The target is a stress-response A/B barrel domain-containing protein from Gammaproteobacteria.

Target sequence: MIRHILLIKFKASVQSSQITAVKTLFETMPDKIEGVVDVEWGLNDSPEGMNKNFTHAVLMTFADEAARARYLPHPQHEALKEEFVPLLDDIIVFDYPV

Starting nanobody, numbered sequentially along the chain: EVQLVESGGGLVQPGGSLRLSCAASGFTLSTAFMSWVRQAPGKGLEWIGRIGPTGVTHYNPSLESLVTISRDNSKNTLYLQMNSLRAEDTATYYCARNSDFAGKSVEDLDYWGQGTTVTVSS

The predicted pose of the binder on its target:
């Protein structure tokens, strides 16, 4: 399996309704794209003062490397990016095999 | 049950402007991809554009300069603003919900309104 982590900093102008829409789009990916096993969405509540103003996270799990390769160019993922990317001030992406 | 009701059609002179409305019920617009489509008399369906859940829009390139899609989430209502109307813009205009949010064609639409007719004539 492959973990795909997004650490998200939204633009100051982004409204809570838009963030909720992004959350829903990510959470539907397992139903839309074969090999997307699971999606978790969370608020950064780390108490250690090291969050660097990243407020949200996505943890996506792919079945294997072929599933990730299918996801990245997938039309459903491209539509998600069209909604999501304009809202970003910054993002960190971190992938690892498990 | 999902319902979509278009309004605001009518007679308009060439060069004029018109705003069409689409009242949605049975679902929340801010959770969906929504499209506008038109059909001129005796012609096929033509996809106009789409708006996504976060408010991002995409348009048919041939119509992009003439139309603007927007919505008011508090009224659960979708809009199509049309400007500089021409006789060839005479059509029935439909709002529809996308079944596949990647789709930019009429085959990707699962619920349709009844349509509202726009006639551009002097």
């Amino acid at each position: 399996m492959i973990r795909h982590i997004l650490l998200i900093k939204f633009k100051a102008s982004v409204q809570s309704s838009q963030i909720t829409a992004v959350k829903t789009l990510f959470e539907t990916m397992p139903d839309k794209i074969e090999g997307v096993v699971d999606v978790e969405w969370g608020l950064n509540d780390s108490p250690e003062g090291m969050n660097k103003n990243f407020t949200h996270a996505v943890l996506m799990t792919f079945a294997d490397e072929a599933a990730r390769a299918r996801y990245l160019p997938h039309p459903q993922h491209e539509a998600l990016k069209e909604e999501f990317v304009p809202l970003l001030d910054d993002i960190i992406v971190f992938d690892y095999p498990v | 049950e999902v319902q979509l009701v278009e309004s605001g059609g009518g007679l308009v002179q060439p060069g004029g402007s018109l705003r069409l409305s689409c009242a949605a019920s049975g679902f929340t617009l801010s959770t969906a991809f929504m499209s506008w489509v038109r059909q001129a008399p005796g012609k096929g369906l033509e996809w106009i554009g789409r708006i996504g859940p976060t408010g991002v829009t995409h348009y048919n390139p041939s119509l992009e300069s003439l139309v603007t899609i927007s919505r008011d989430n508090s009224k659960n209502t979708l809009y199509l603003q049309m400007n500089s109307l021409r006789a060839e813009d005479t059509a029935t205009y439909y709002c529809a919900r996308n079944s596949d949010f990647a789709g930019k064609s009429v085959e990707d639409l699962d619920y349709w309104g009844q349509g509202t007719t726009v006639t551009v004539s002097s």

All structures and binding outcomes here are computed predictions, untested by experiment.

The first variant, P53G/F101R, changed two loops. The binder's Pro53, in CDR2, had rested against target Ala21, Leu25 and Glu83, and its Phe101, in CDR3, against target Leu25 and Met29. Predicted binding was much weaker, so the starting design remained the template. No reliable complex emerged. Both changes probably removed nonpolar cover from target Leu25, but their effects could not be separated.

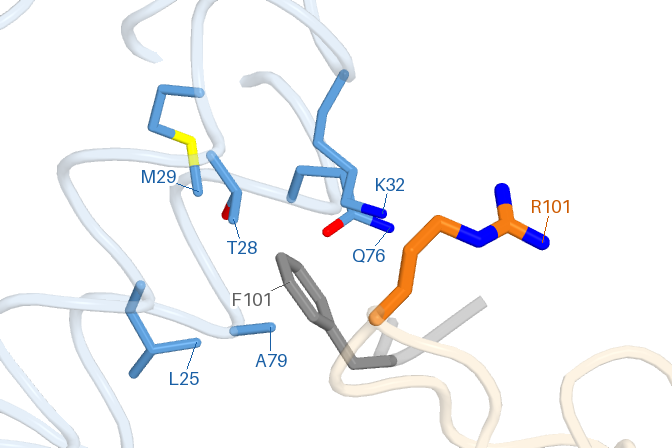
F101R is shown with the old side chain in gray, the new in orange, and target residues including Leu25 and Met29 in blue. In every panel, a dashed line is a polar contact in that particular model; the text counts only contacts that most of the models share.

R50Y replaced a CDR2 arginine that formed a salt bridge with target Glu82. The predicted effect was negative. Tyrosine hydrogen-bonded to Glu82, while the binder's His58 lost its bond to that glutamate and its Lys104 gained a salt bridge there. A neutral hydroxyl was probably a poor substitute for arginine's charge.

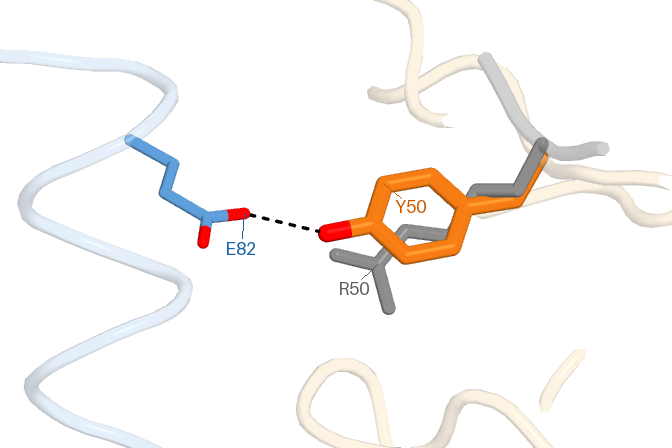
R50Y is shown beside target Glu82.

H58F altered the CDR2 histidine that hydrogen-bonded to target Glu82. This variant was superior by the score and became the template. Phenylalanine lay against Glu82, and the binder's Lys104 formed a salt bridge to it, this time with its Arg50 still present. Ring packing and the added charge pair may have outweighed the lost bond.

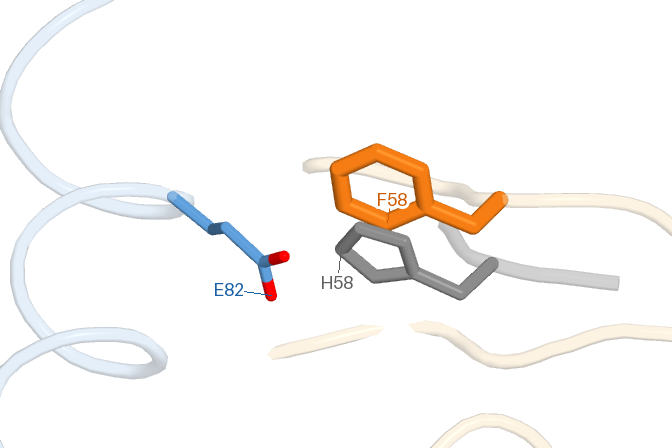
H58F is shown next to target Glu82.

T54P changed a CDR2 threonine that hydrogen-bonded to both the side chain and backbone of target Glu83, touched target Leu87, and used its own backbone to bond with target Gln18 and Glu83. The change was expected to reduce affinity sharply. Proline kept the Gln18 bond but leaned toward target Ala21, Val22 and Leu25, and both it and the binder's Pro53 lost touch with Glu83. Lacking a hydroxyl and a backbone NH, proline presumably could not sustain the network.

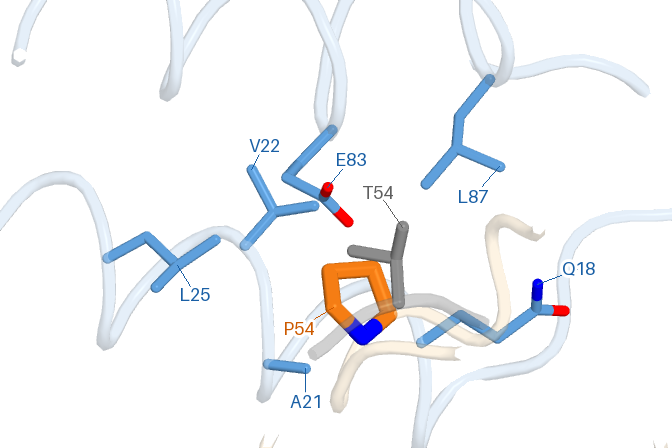
T54P is shown among target Gln18, Ala21, Val22, Leu25, Glu83 and Leu87.

T54E put glutamate in place of the same threonine, with its bonds to target Gln18 and Glu83. The variant was far inferior by the score and could not be placed confidently on the target. A longer, negative side chain would likely repel Glu83 where threonine had bonded to it.

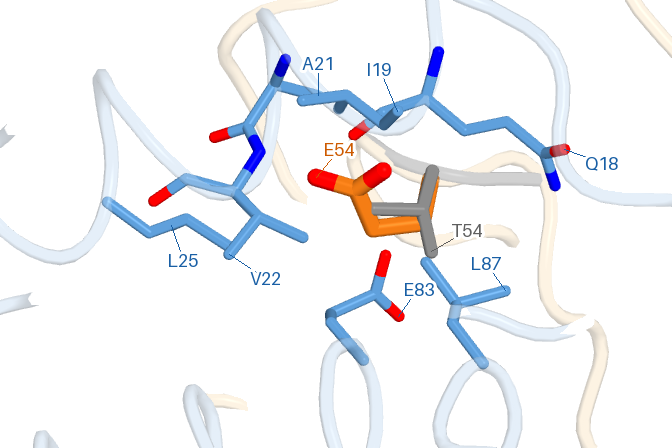
T54E is overlaid on the template's pose near target Gln18, Leu25, Glu83 and Leu87.

G52H added a ring at a CDR2 glycine that only grazed target Glu83. Predicted binding was far weaker. No dependable pose was found, leaving no contacts to explain the loss, though histidine may have been too bulky.

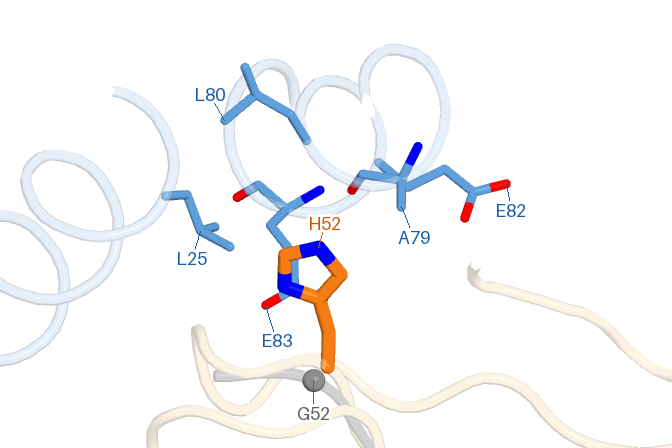
G52H is overlaid on the template's pose near target Leu25, Ala79, Glu82 and Glu83.

G52N tried the smaller asparagine at that glycine beside target Glu83. It too was expected to be a much weaker binder, and its placement was uncertain. Even a modest side chain may have crowded the interface or distorted the loop.

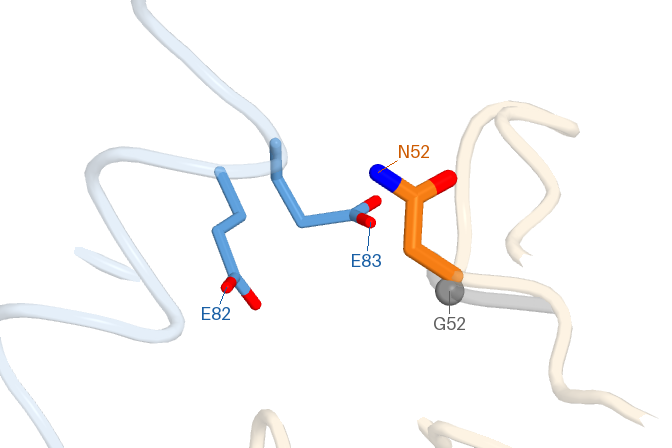
G52N is laid onto the template's pose beside target Glu82 and Glu83.

R50V exchanged the arginine paired with target Glu82 for a short, nonpolar residue. The change was expected to reduce affinity. Valine made no consistent contact with the target. As with tyrosine, losing the positive charge was the likely cost.

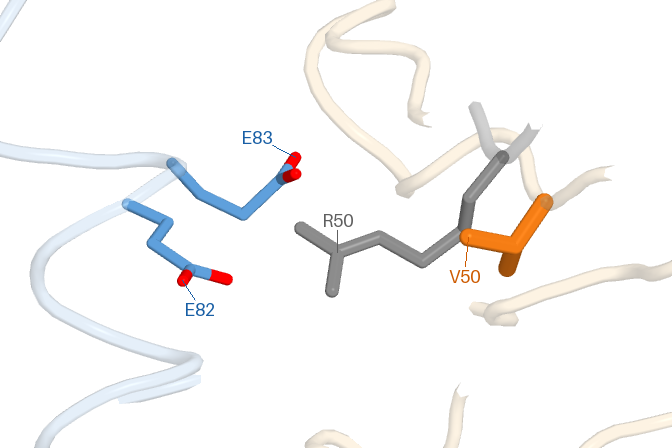
R50V is shown with target Glu82 and Glu83.

G52D introduced an acid at the glycine that skimmed target Glu83. The predicted effect was strongly negative, and no convincing complex formed. Repulsion from target Glu82 and Glu83 may have contributed, but the results with histidine and asparagine suggested that space or backbone shape was the shared problem.

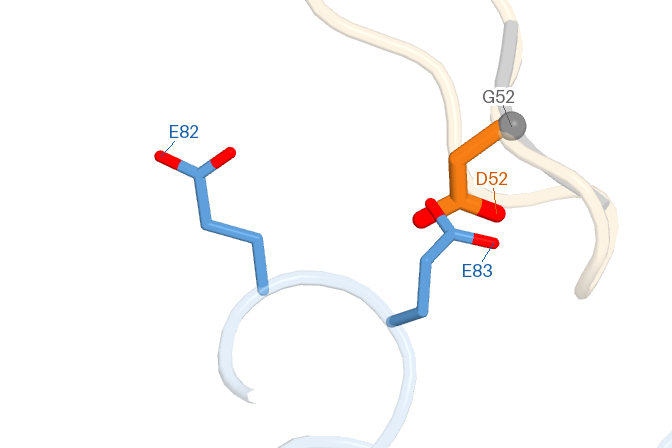
G52D is superimposed on the template's pose by target Glu82 and Glu83.

V56I/A102G enlarged a CDR2 valine lying against target Glu83 and trimmed a CDR3 alanine that brushed target Ala79. Predicted binding was stronger, and both changes entered the template. The binder's Ile56 kept the Glu83 contact and also reached target Pro86, while its Gly102 still hardly met Ala79. The extra nonpolar contact was a plausible reason, although neither change was tested alone.

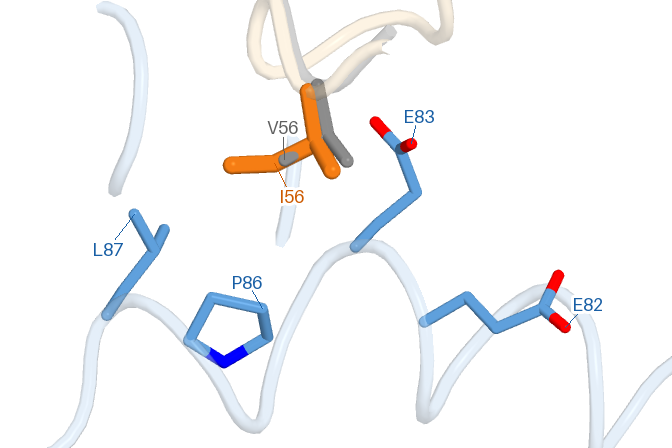
V56I is shown with target Glu82, Glu83, Pro86 and Leu87.

P53L replaced the CDR2 proline, which in this template rested only on target Glu83. The change was expected to enhance affinity and was carried forward. Leucine settled against target Thr24 and Leu25, and its backbone hydrogen-bonded to Glu83. In CDR3, Asp100 gained a salt bridge to target Lys32 and contact with target Gln76, and the binder's Phe101 reached target Thr28. Leucine probably helped by extending nonpolar surface toward the helix and supplying the backbone NH that proline lacks.

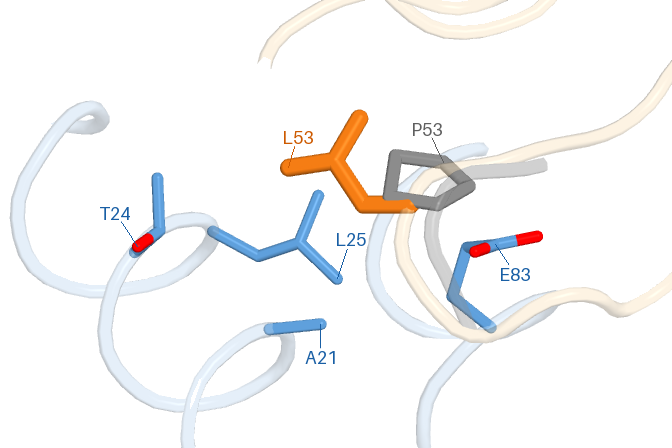
P53L is shown among target Ala21, Thr24, Leu25 and Glu83.

L53D/F101H changed that leucine, seated on target Thr24 and Leu25, along with the phenylalanine that contacted target Leu25, Thr28, Met29 and Lys32 and bonded through its backbone to target Gln76. The variant was greatly inferior by the score, with no trustworthy pose. More polar side chains probably suited the patch around Leu25 poorly, though neither change could be blamed individually.

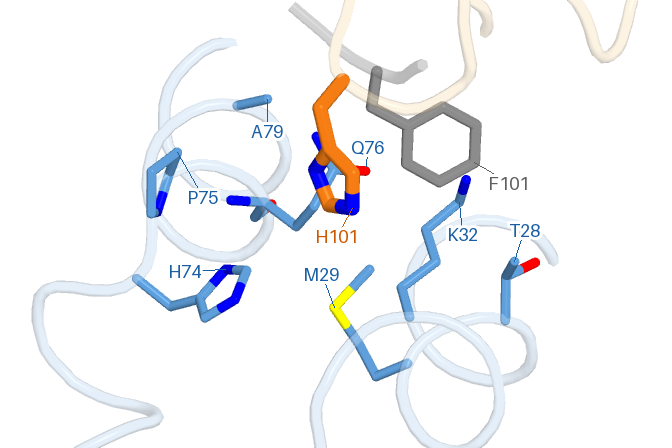
F101H is overlaid on the template's pose near target Thr28, Met29, Lys32 and Gln76.

I56R/G102A replaced the isoleucine touching target Glu83 and Pro86 and restored alanine at the glycine grazing target Ala79. Predicted binding was much weaker. Arginine kept both contacts and bonded to the backbone of target Glu82, while alanine only brushed target Pro75, Gln76 and Ala79. However, the binder's Thr54 lost its bond to the Glu83 backbone. Disturbing that neighbor may have cost more than the new bond supplied, but the share of each change was unresolved.

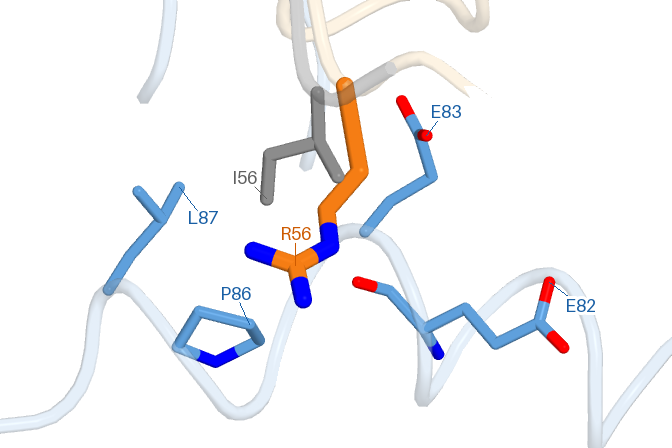
I56R is shown alongside target Glu82, Glu83, Pro86 and Leu87.

T54G removed the side chain of the threonine that hydrogen-bonded to target Gln18 and Glu83 and now nestled against target Ala21 as well as Leu87. The predicted effect was large and negative. Glycine retained only a backbone bond to Glu83, and the binder's Ile56 came away from target Pro86. Together with proline and glutamate, this suggested that the site depended on threonine's combination of a hydroxyl and compact packing.

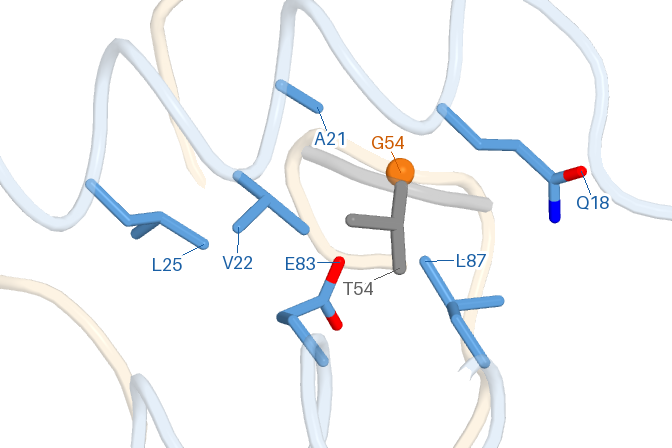
T54G is shown among target Gln18, Ala21, Glu83 and Leu87.

G52R placed a long, positive side chain at the glycine lightly touching target Glu83. The variant was expected to be a far weaker binder, and it had no reliable pose. Even a charge complementary to the nearby target glutamates did not help, supporting the inference that this position needed glycine's small size or flexibility.

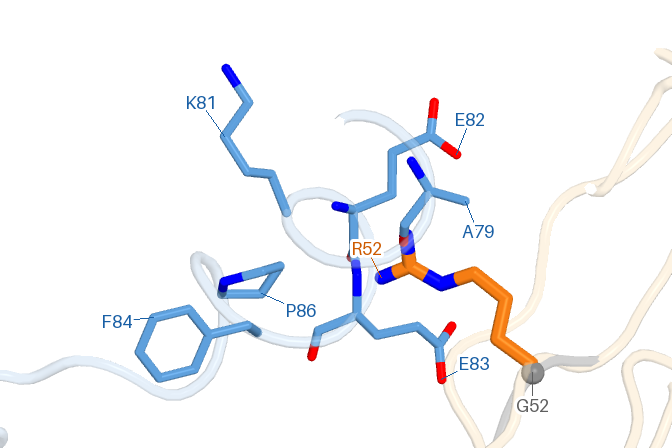
G52R is laid onto the template's pose near target Ala79, Glu82, Glu83 and Pro86.

F33N swapped the CDR1 ring lying against target Leu25 and Glu83 for a small amide. Predicted binding was weaker. Asparagine scarcely reached Glu83. The binder's Thr54 lost its bond to the Glu83 backbone and its Lys104 lost the salt bridge to target Glu82, although its Asp100 gained packing against target Lys32. The ring probably both covered Leu25 and steadied the surrounding polar contacts.

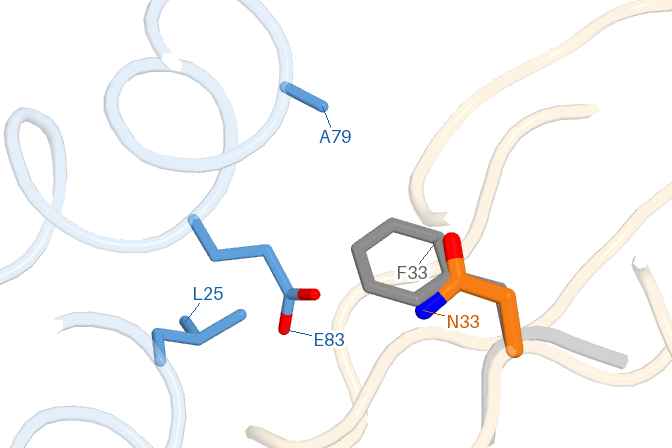
F33N is shown with target Leu25, Ala79 and Glu83.

The best design overall carried P53L/V56I/H58F/A102G. It was far superior to the starting nanobody by the score, and its interface was predicted with confidence.

Final sequence: EVQLVESGGGLVQPGGSLRLSCAASGFTLSTAFMSWVRQAPGKGLEWIGRIGLTGITFYNPSLESLVTISRDNSKNTLYLQMNSLRAEDTATYYCARNSDFGGKSVEDLDYWGQGTTVTVSS

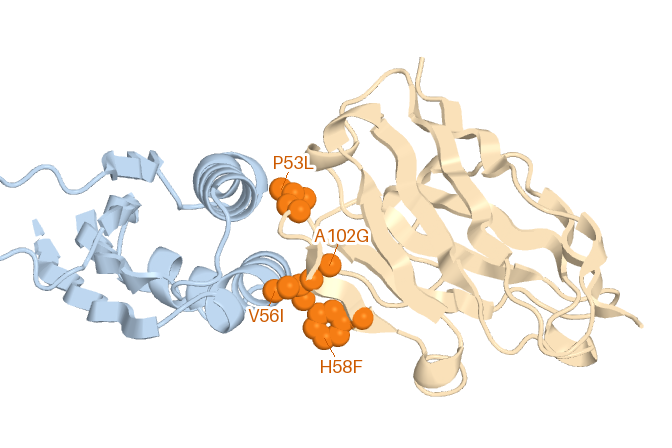
The whole final complex is shown with the target in pale blue, the binder in pale orange, and side chains that differ from the start as orange spheres.

The predictions favored a binder that served two neighboring surfaces on the target's helices. The largely nonpolar patch around target Leu25 and Met29 called for substantial hydrophobic side chains, supplied by the binder's Phe33, Leu53 and Phe101. At its edge, the binder's acidic Asp100 paired with target Lys32 and bonded to target Gln76.

On the acidic surface, the models favored surrounding target Glu82 with positive charges at binder positions 50 and 104 and an aromatic ring at 58. Target Glu83 was best held by the binder's Thr54 and the adjoining CDR2 backbone, with glycine kept at 52. Isoleucine at binder position 56, reaching target Pro86, was favored in combination with glycine at 102.

The predictions argued against adding a side chain at binder position 52, replacing the threonine at 54, removing the charge at 50, or making position 33 small and polar. They also disfavored the paired changes that stripped hydrophobic side chains from 53 and 101, or that put arginine at 56 with alanine at 102.